# Nanobody mutations against a bacterial SinR family protein

Target, a bacterial SinR family protein (possibly one domain of it): MAVYVIGYDLDKPGQDYSSLIAEIKGLGSWWHCLDSTWIINTQLTATEVRDALKAKMDANDKLLVAAVGAPGAWSGFDKNCSDWLLKNLH

Starting nanobody, numbered sequentially along the chain: QWQLVESGGGLVQAGGSLRLSCTASGFTDIILSMGWYRQTAGNEREWVAFILYSGRAFYADSVKGRFTISRDNAKNTVYLQMNSLKPEDTAVYYCAANSERNPDDSWGQGTPVTVSS

The two are predicted to dock like this:
């Protein structure tokens, strides 16, 4: 199991990105408490995560997948968002 | 309450093949990923493979080239074709799935597979 932050810039922000969102959610347990930032806990490598998500993106879109862990700090999130981070960000 | 029901386990000789199935029923949203884990006595569950709704598949290193995962989205069914089986593949095989609205995995009851030498 590994925990990744996923960040993206989408070239055409008005476009329907529902297939990208479905792909992210399917890769593992997920956290989405920021607009364009996800955190997932998954069995996959960073390269496997990147490749799965790139398949649902345009050539001009930007993507970052990076392993993350403790220590972490956060502010302004509700209980559900914070509890997920406490459980998974280690 | 939705359920995952595995089938297809059994006894097979080394070098043989088995095909496992798992069907999800009673659900109210889209099943995004389905997959297989396995467990031997006294050990933690080990990930084997999973497949996304898109059909993109992923495998643990120990089964790459021998196992193939596939799914039928219309039937909410996942399959695991296990070829070139080894005694080390002996385990209880569990189906797991997640859905669009629930990030937590749901689990089947398991189907035992025994590979004899």
């Amino acid at each position: 199991m590994a925990v990744y932050v996923i960040g993206y810039d989408l070239d055409k922000p008005g476009q329907d990105y529902s297939s990208l969102i479905a792909e992210i959610k399917g890769l593992g347990s997920w956290w989405h408490c920021l607009d364009s930032t996800w955190i997932i806990n998954t069995q996959l490598t960073a390269t496997e995560v990147r490749d799965a998500l790139k398949a649902k993106m345009d050539a001009n879109d930007k993507l970052l997948v990076a392993a993350v862990g403790a220590p972490g700090a956060w502010s302004g999130f509700d209980k559900n968002c914070s509890d997920w981070l406490l459980k998974n960000l280690h | 309450q939705w359920q995952l029901v595995e089938s297809g386990g059994g006894l097979v000789q080394a070098g043989g093949s088995l095909r496992l199935s798992c069907t999800a029923s009673g659900f109210t949203d889209i099943i995004l990923s389905m997959g297989w884990y396995r467990q031997t006595a006294g050990n933690e569950r080990e990930w084997v493979a999973f497949i996304l709704y898109s059909g993109r598949a992923f495998y643990a290193d120990s089964v790459k080239g021998r196992f193939t995962i596939s799914r039928d989205n219309a039937k909410n069914t996942v399959y695991l074709q296990m070829n070139s089986l080894k005694p080390e593949d002996t385990a209880v095989y569990y189906c797991a799935a997640n859905s669009e609205r629930n990030p937590d995995d749901s689990w089947g009851q398991g189907t035992p597979v025994t590979v004899s030498s």

All structures and binding outcomes here were predicted computationally, and none came from an assay.

## Step 1: Leu32→Asp, Phe50→Ile, Phe58→Lys, Pro103→Trp

Together, Leu32→Asp, Phe50→Ile, Phe58→Lys and Pro103→Trp gave a large predicted loss. Originally, Leu32 lay against target Ala22, Lys25 and Gly26, both phenylalanines met target Leu44, and Pro103 met target Trp30. The variant could not be placed reliably. Charges at nonpolar contacts probably hurt, but no single mutation could be blamed.

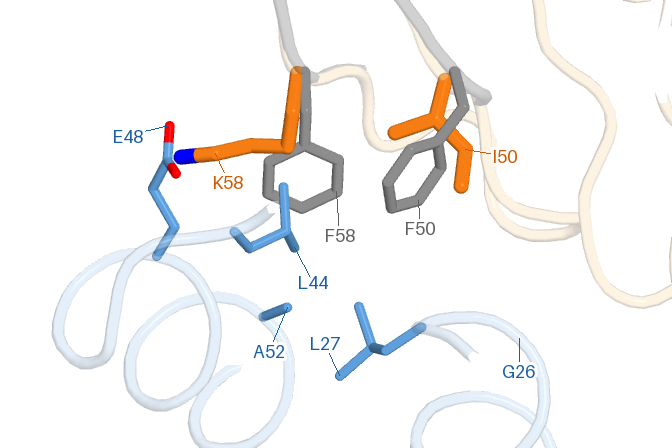
Phe58→Lys and Phe50→Ile laid onto the parent pose near target Leu27, Leu44 and Glu48, with old side chains gray, new ones orange and target residues blue. Here and below, any dashes link polar atoms that lie close in one sampled model; the discussion ignores those that don't recur across predictions.

## Step 2: Glu100→Tyr

Glu100→Tyr in CDR3 left predicted binding about the same and was not kept. Glutamate had grazed target Lys25 and Trp30, whereas tyrosine packed against Ala22 and Lys25 and hydrogen-bonded to Lys25 through its backbone. Losses elsewhere, including binder Asn98's bond to that lysine's backbone, may have offset this.

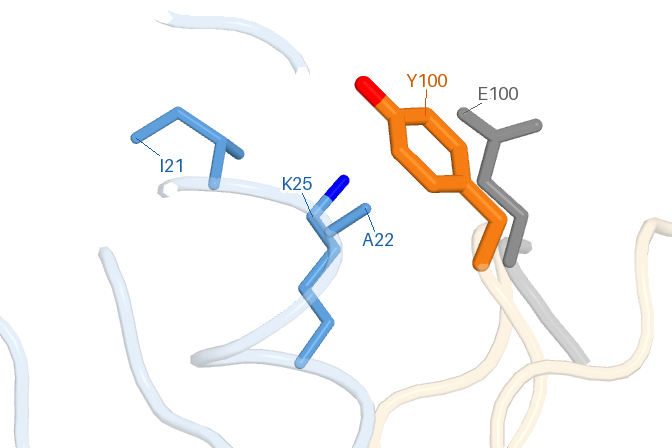
Glu100→Tyr beside target Ile21, Ala22 and Lys25.

## Step 3: Arg101→Ser

Arg101→Ser was neutral in silico and was set aside. This CDR3 arginine had no stable target contact, and serine only brushed target Trp30.

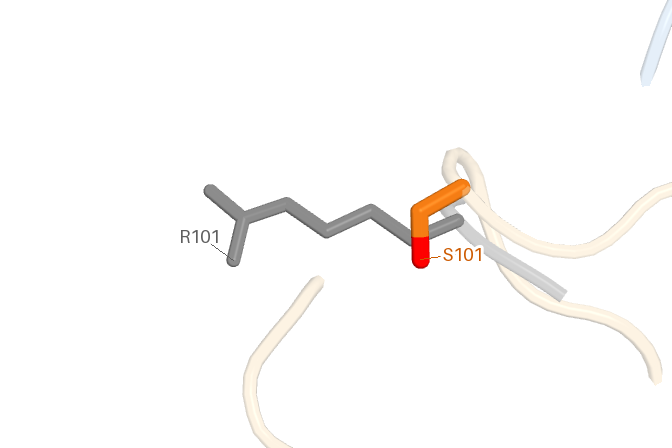
Arg101→Ser, with no target residue close enough to draw.

## Step 4: Ser33→Tyr

With Ser33→Tyr, the nanobody was predicted to bind far worse. The CDR1 serine had rested on target Gly26 and hydrogen-bonded to its backbone. No reliable pose emerged, suggesting that a rigid ring did not fit so near the target's main chain.

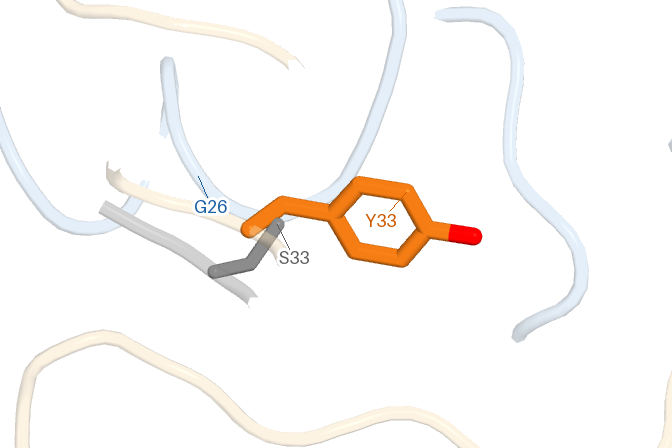
Ser33→Tyr beside target Gly26.

## Step 5: Ser54→Gly

Ser54→Gly in CDR2 brought no clear predicted change and was not adopted. Glycine gave up serine's faint contacts with target Glu23 and Lys56, which apparently contributed little.

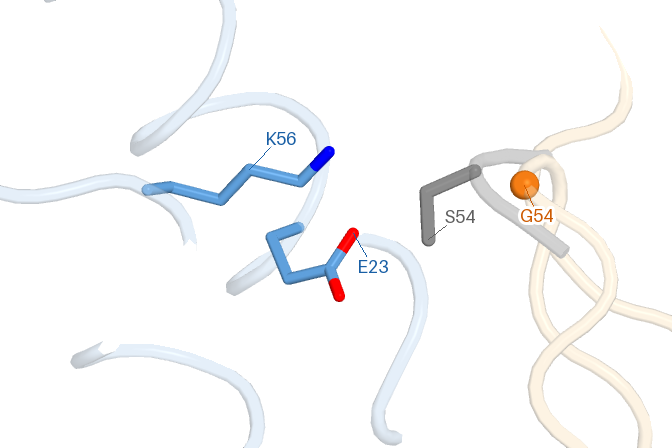
Ser54→Gly near target Glu23 and Lys56.

## Step 6: Leu32→Gln

The Leu32→Gln variant was expected to be a much weaker binder. Leucine in CDR1 had covered Ala22, Lys25 and Gly26 on a target helix, while glutamine yielded no dependable pose. Since the two are similar in size, polarity was the likely problem.

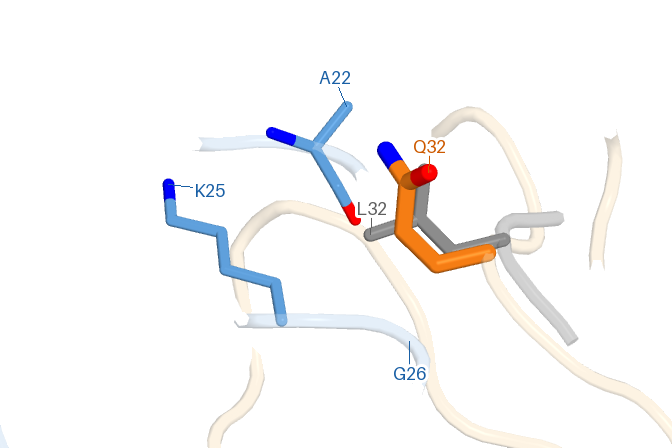
Leu32→Gln beside target Ala22, Lys25 and Gly26.

## Step 7: Phe58→His

Phe58→His underperformed the parent sequence in silico. This CDR2 position kept its contact with target Leu44 but lost the one with Glu48. The smaller, more polar ring probably covered the patch less well.

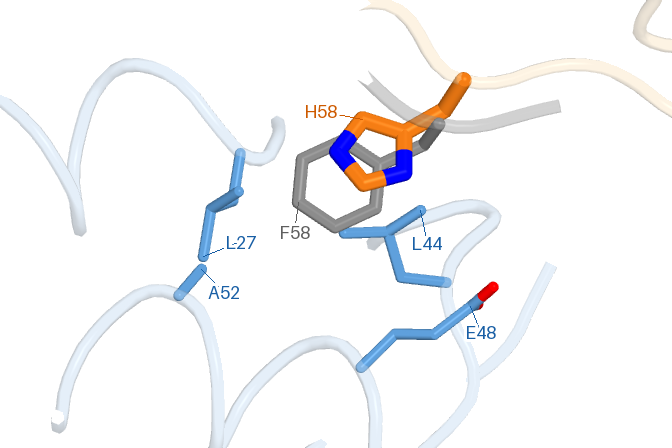
Phe58→His among target Leu27, Leu44, Glu48 and Ala52.

## Step 8: Ser33→Gln

Ser33→Gln was predicted to bind about as well as the parent sequence, which remained the starting nanobody. Glutamine preserved both the packing against target Gly26 and the hydrogen bond to its backbone. Flexibility may have let it fit where tyrosine had not.

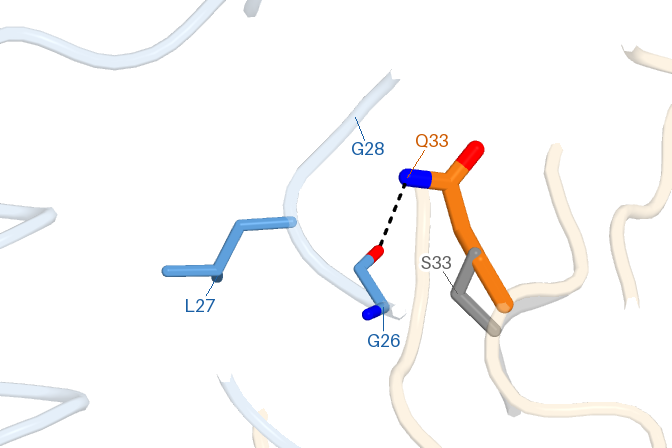
Ser33→Gln beside target Gly26, Leu27 and Gly28.

## Step 9: Asp105→Pro

Asp105→Pro gave a predicted gain and entered the parent sequence. Aspartate had made no lasting contact, and proline only grazed target Ser29. Among other shifts, binder Asn98 gained packing against target Gly28 but lost its bond to the Lys25 backbone. Proline may have reshaped CDR3, though the contacts did not explain the gain.

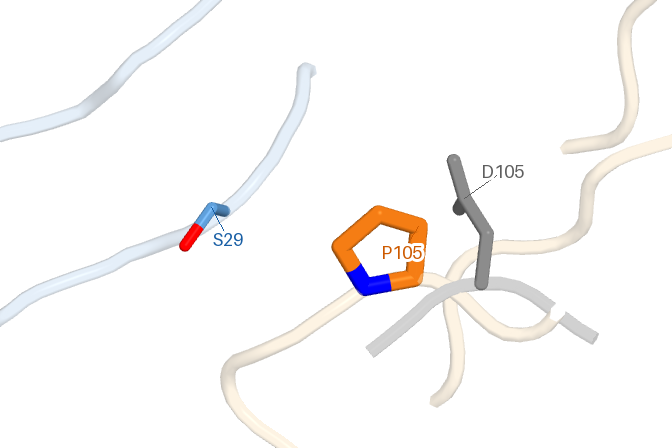
Asp105→Pro near target Ser29.

## Step 10: Leu32→Val, Asn98→Arg, Arg101→Ser, Asn102→Asp

The combination of Leu32→Val, Asn98→Arg, Arg101→Ser and Asn102→Asp outperformed the parent sequence in silico, and all four were carried forward. Val32 retained leucine's contacts with target Ala22, Lys25 and Gly26. In CDR3, Arg98 lay against target Gly28, where asparagine had met both Gly26 and Gly28. Binder positions 101 and 102 still only skimmed target Trp30.

Elsewhere, binder Phe50 regained target Leu44, and binder Leu52 picked up target Glu23 and Gly26, while CDR3 lost hydrogen bonds to target Ser29 and Trp30. The gain could not be assigned to any one mutation.

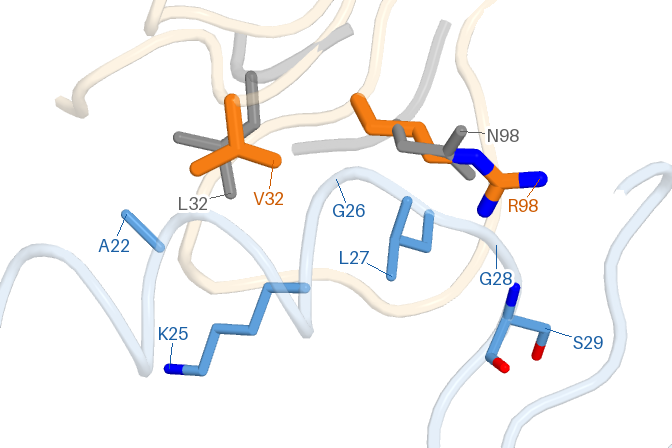
Asn98→Arg and Leu32→Val near target Ala22, Lys25, Gly26 and Gly28.

## Step 11: Pro105→Asp

The reversion Pro105→Asp was predicted to bind better and became the parent sequence. Neither residue held a target contact, but binder Arg98 gained hydrogen bonds to the backbone of target Lys25 and Gly26. Binder Phe58 also exchanged target Glu48 for Leu27.

Arginine suits the exposed carbonyls at a helix end, and removing proline may have let it reach them. Given step 9, the preference at position 105 seemed to depend on the surrounding sequence.

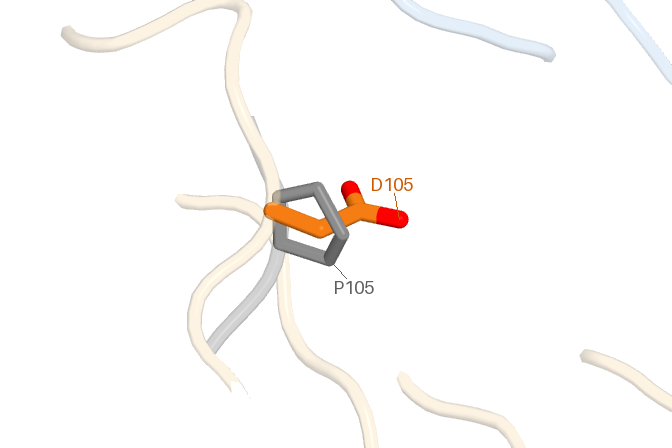
Pro105→Asp, with no target residue near enough to show.

## Step 12: Ile30→Leu

Ile30→Leu made little predicted difference and was dropped. Isoleucine had no steady partner and leucine barely reached target Ala22, so this CDR1 position appeared peripheral.

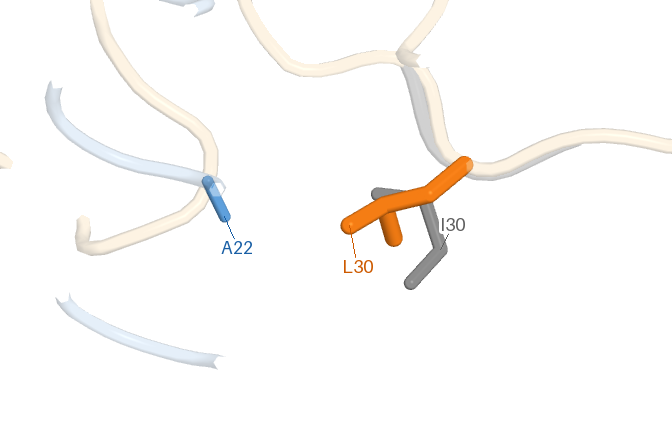
Ile30→Leu near target Ala22.

## Step 13: Ser101→Arg

Ser101→Arg roughly matched the parent sequence in silico, so serine stayed. Both residues only brushed target Trp30, consistent with the indifference seen in step 3.

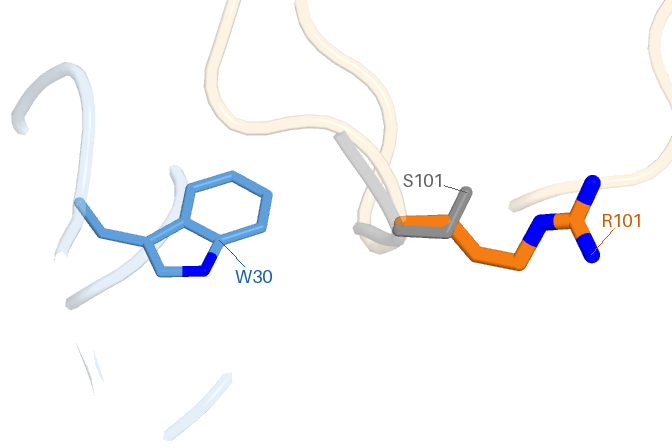
Ser101→Arg near target Trp30.

## Step 14: Ser101→Asp

Ser101→Asp gave neither a predicted gain nor a loss and was not retained. Contact with target Trp30 remained marginal. Positive, neutral and negative side chains had now fared alike here, as might be expected at an exposed position.

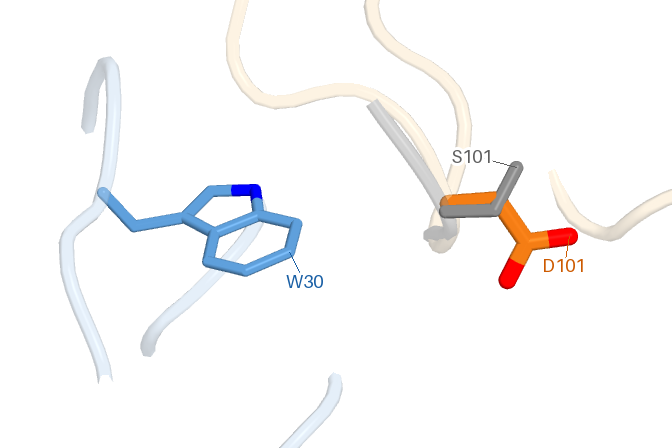
Ser101→Asp near target Trp30.

## Step 15: Val32→Leu, Arg98→Asn, Ser101→Glu, Pro103→Arg

The variant with Val32→Leu, Arg98→Asn, Ser101→Glu and Pro103→Arg was expected to be a far weaker binder. Leu32 missed target Ala22. Asn98 kept hydrogen bonds to the backbone of target Lys25 and Gly28, but lost the bond to Gly26 and the packing against Gly28. Glu101 made no stable contact, while Arg103 preserved proline's contacts with target Ser29 and Trp30. A looser hold on the helix end was a plausible cause, though it was not isolated.

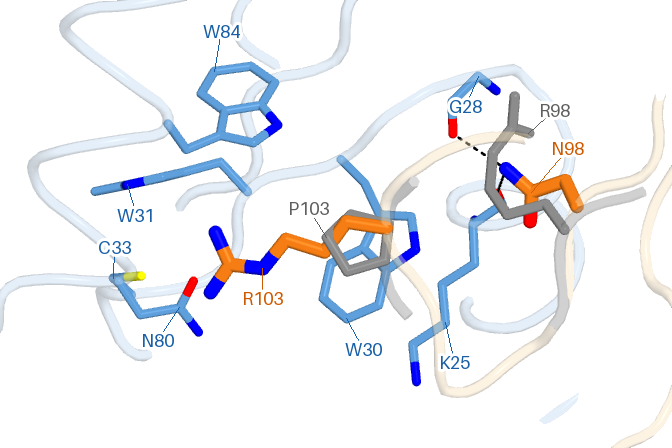
Arg98→Asn and Pro103→Arg near target Lys25, Gly28, Trp30 and Trp84.

## Step 16: Leu52→Trp

Leu52→Trp caused a large predicted loss. The CDR2 leucine had nestled against target Glu23, Gly26 and Leu27, and the variant had no trustworthy pose. The indole was probably too bulky for this close approach to the helix.

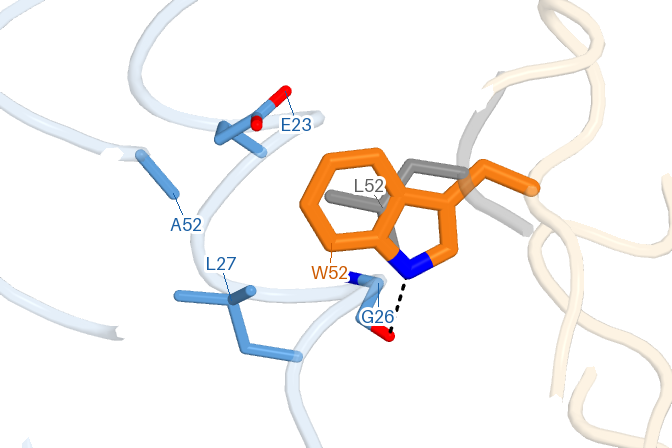
Leu52→Trp among target Glu23, Gly26, Leu27 and Ala52.

## Step 17: Glu100→Asp

Predicted binding was essentially unchanged by Glu100→Asp, and glutamate stayed. Both residues hydrogen-bonded to target Lys25 through their own backbone, which may explain why side-chain length mattered little.

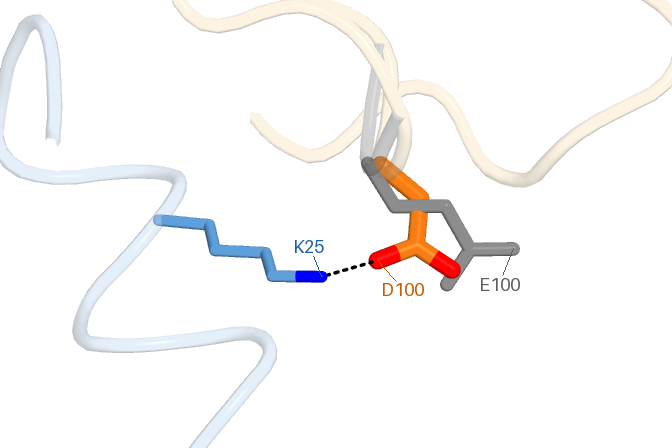
Glu100→Asp beside target Lys25.

## Step 18: Arg56→Thr, Ala57→Pro, Arg98→Leu, Asp102→Glu

Made together, Arg56→Thr, Ala57→Pro, Arg98→Leu and Asp102→Glu heavily underperformed in silico. Thr56 gave up arginine's packing against target Ala52 and only grazed Glu23. Binder position 57 remained out of contact, and 102 remained marginal. Leu98 still met target Gly28, but its nonpolar side chain could not supply the hydrogen bonds to the backbone of Lys25, Gly26 and Gly28.

New CDR3 bonds to target Ser29 and Trp30 did not compensate. Losing Arg98 likely contributed, although the CDR2 mutations could also have hurt.

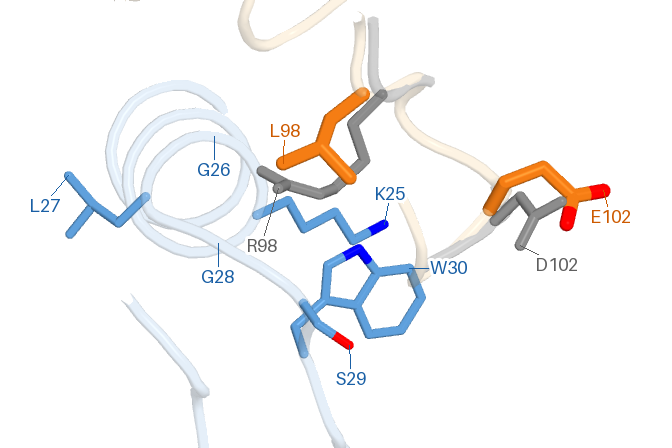
Arg98→Leu and Asp102→Glu along target Lys25 to Trp30.

## Step 19: Val32→Asp, Phe50→Met, Ser54→Gly, Pro103→Asn

With Val32→Asp, Phe50→Met, Ser54→Gly and Pro103→Asn, the nanobody was predicted to bind much worse. Asp32 kept target Lys25 but lost Ala22 and Gly26, and Gly54 lacked the hydrogen bond that serine now made to target Glu23. Met50 retained target Leu27 and Leu44, and Asn103 added bonds to the backbone of target Trp30. Polarity at position 32 was a reasonable suspect given step 6, but the effects could not be separated.

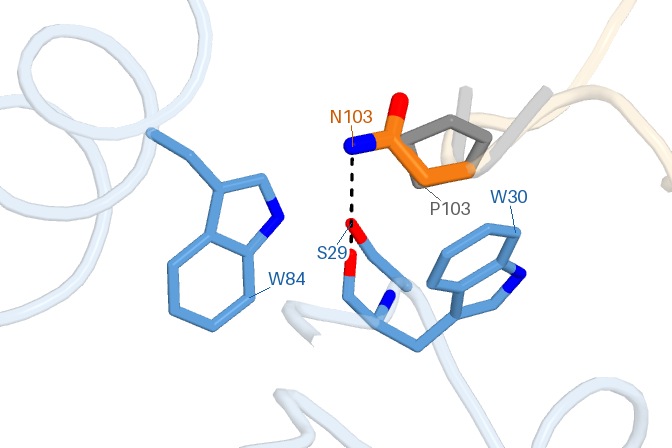
Pro103→Asn near target Ser29, Trp30 and Trp84.

## Final sequence and target preferences

The best design came from step 11 and was expected to be a far stronger binder than the start. It carried Leu32→Val, Asn98→Arg, Arg101→Ser and Asn102→Asp, and its interface was modelled with confidence.

Final nanobody: QWQLVESGGGLVQAGGSLRLSCTASGFTDIIVSMGWYRQTAGNEREWVAFILYSGRAFYADSVKGRFTISRDNAKNTVYLQMNSLKPEDTAVYYCAARSESDPDDSWGQGTPVTVSS

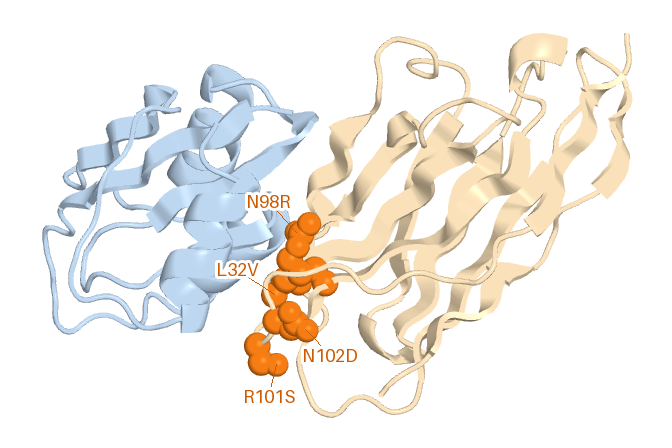
The final complex, with the target pale blue, the binder pale orange and side chains that differ from the start as orange spheres.

The predictions favored a close fit around the target's helix end, from Ala22 to Gly28. On the binder, this meant valine or leucine at 32, a hydrogen-bonding serine or glutamine at 33, and leucine at 52. Arg98 bonded to the exposed backbone there, though it was never varied alone.

Nonpolar Phe50 and Phe58 covered target Leu27 and Leu44, and Pro103 rested on target Trp30. Binder Trp47, Ser54 and Arg56 met target Gln43, Glu23 and Ala52, respectively. Binder positions 30, 100 and 101 tolerated the single mutations tried, while 105 depended on context.

The predictions disfavored polar residues at 32, bulky rings at 33 or 52, histidine at 58, and the combinations that replaced Arg98 or Pro103.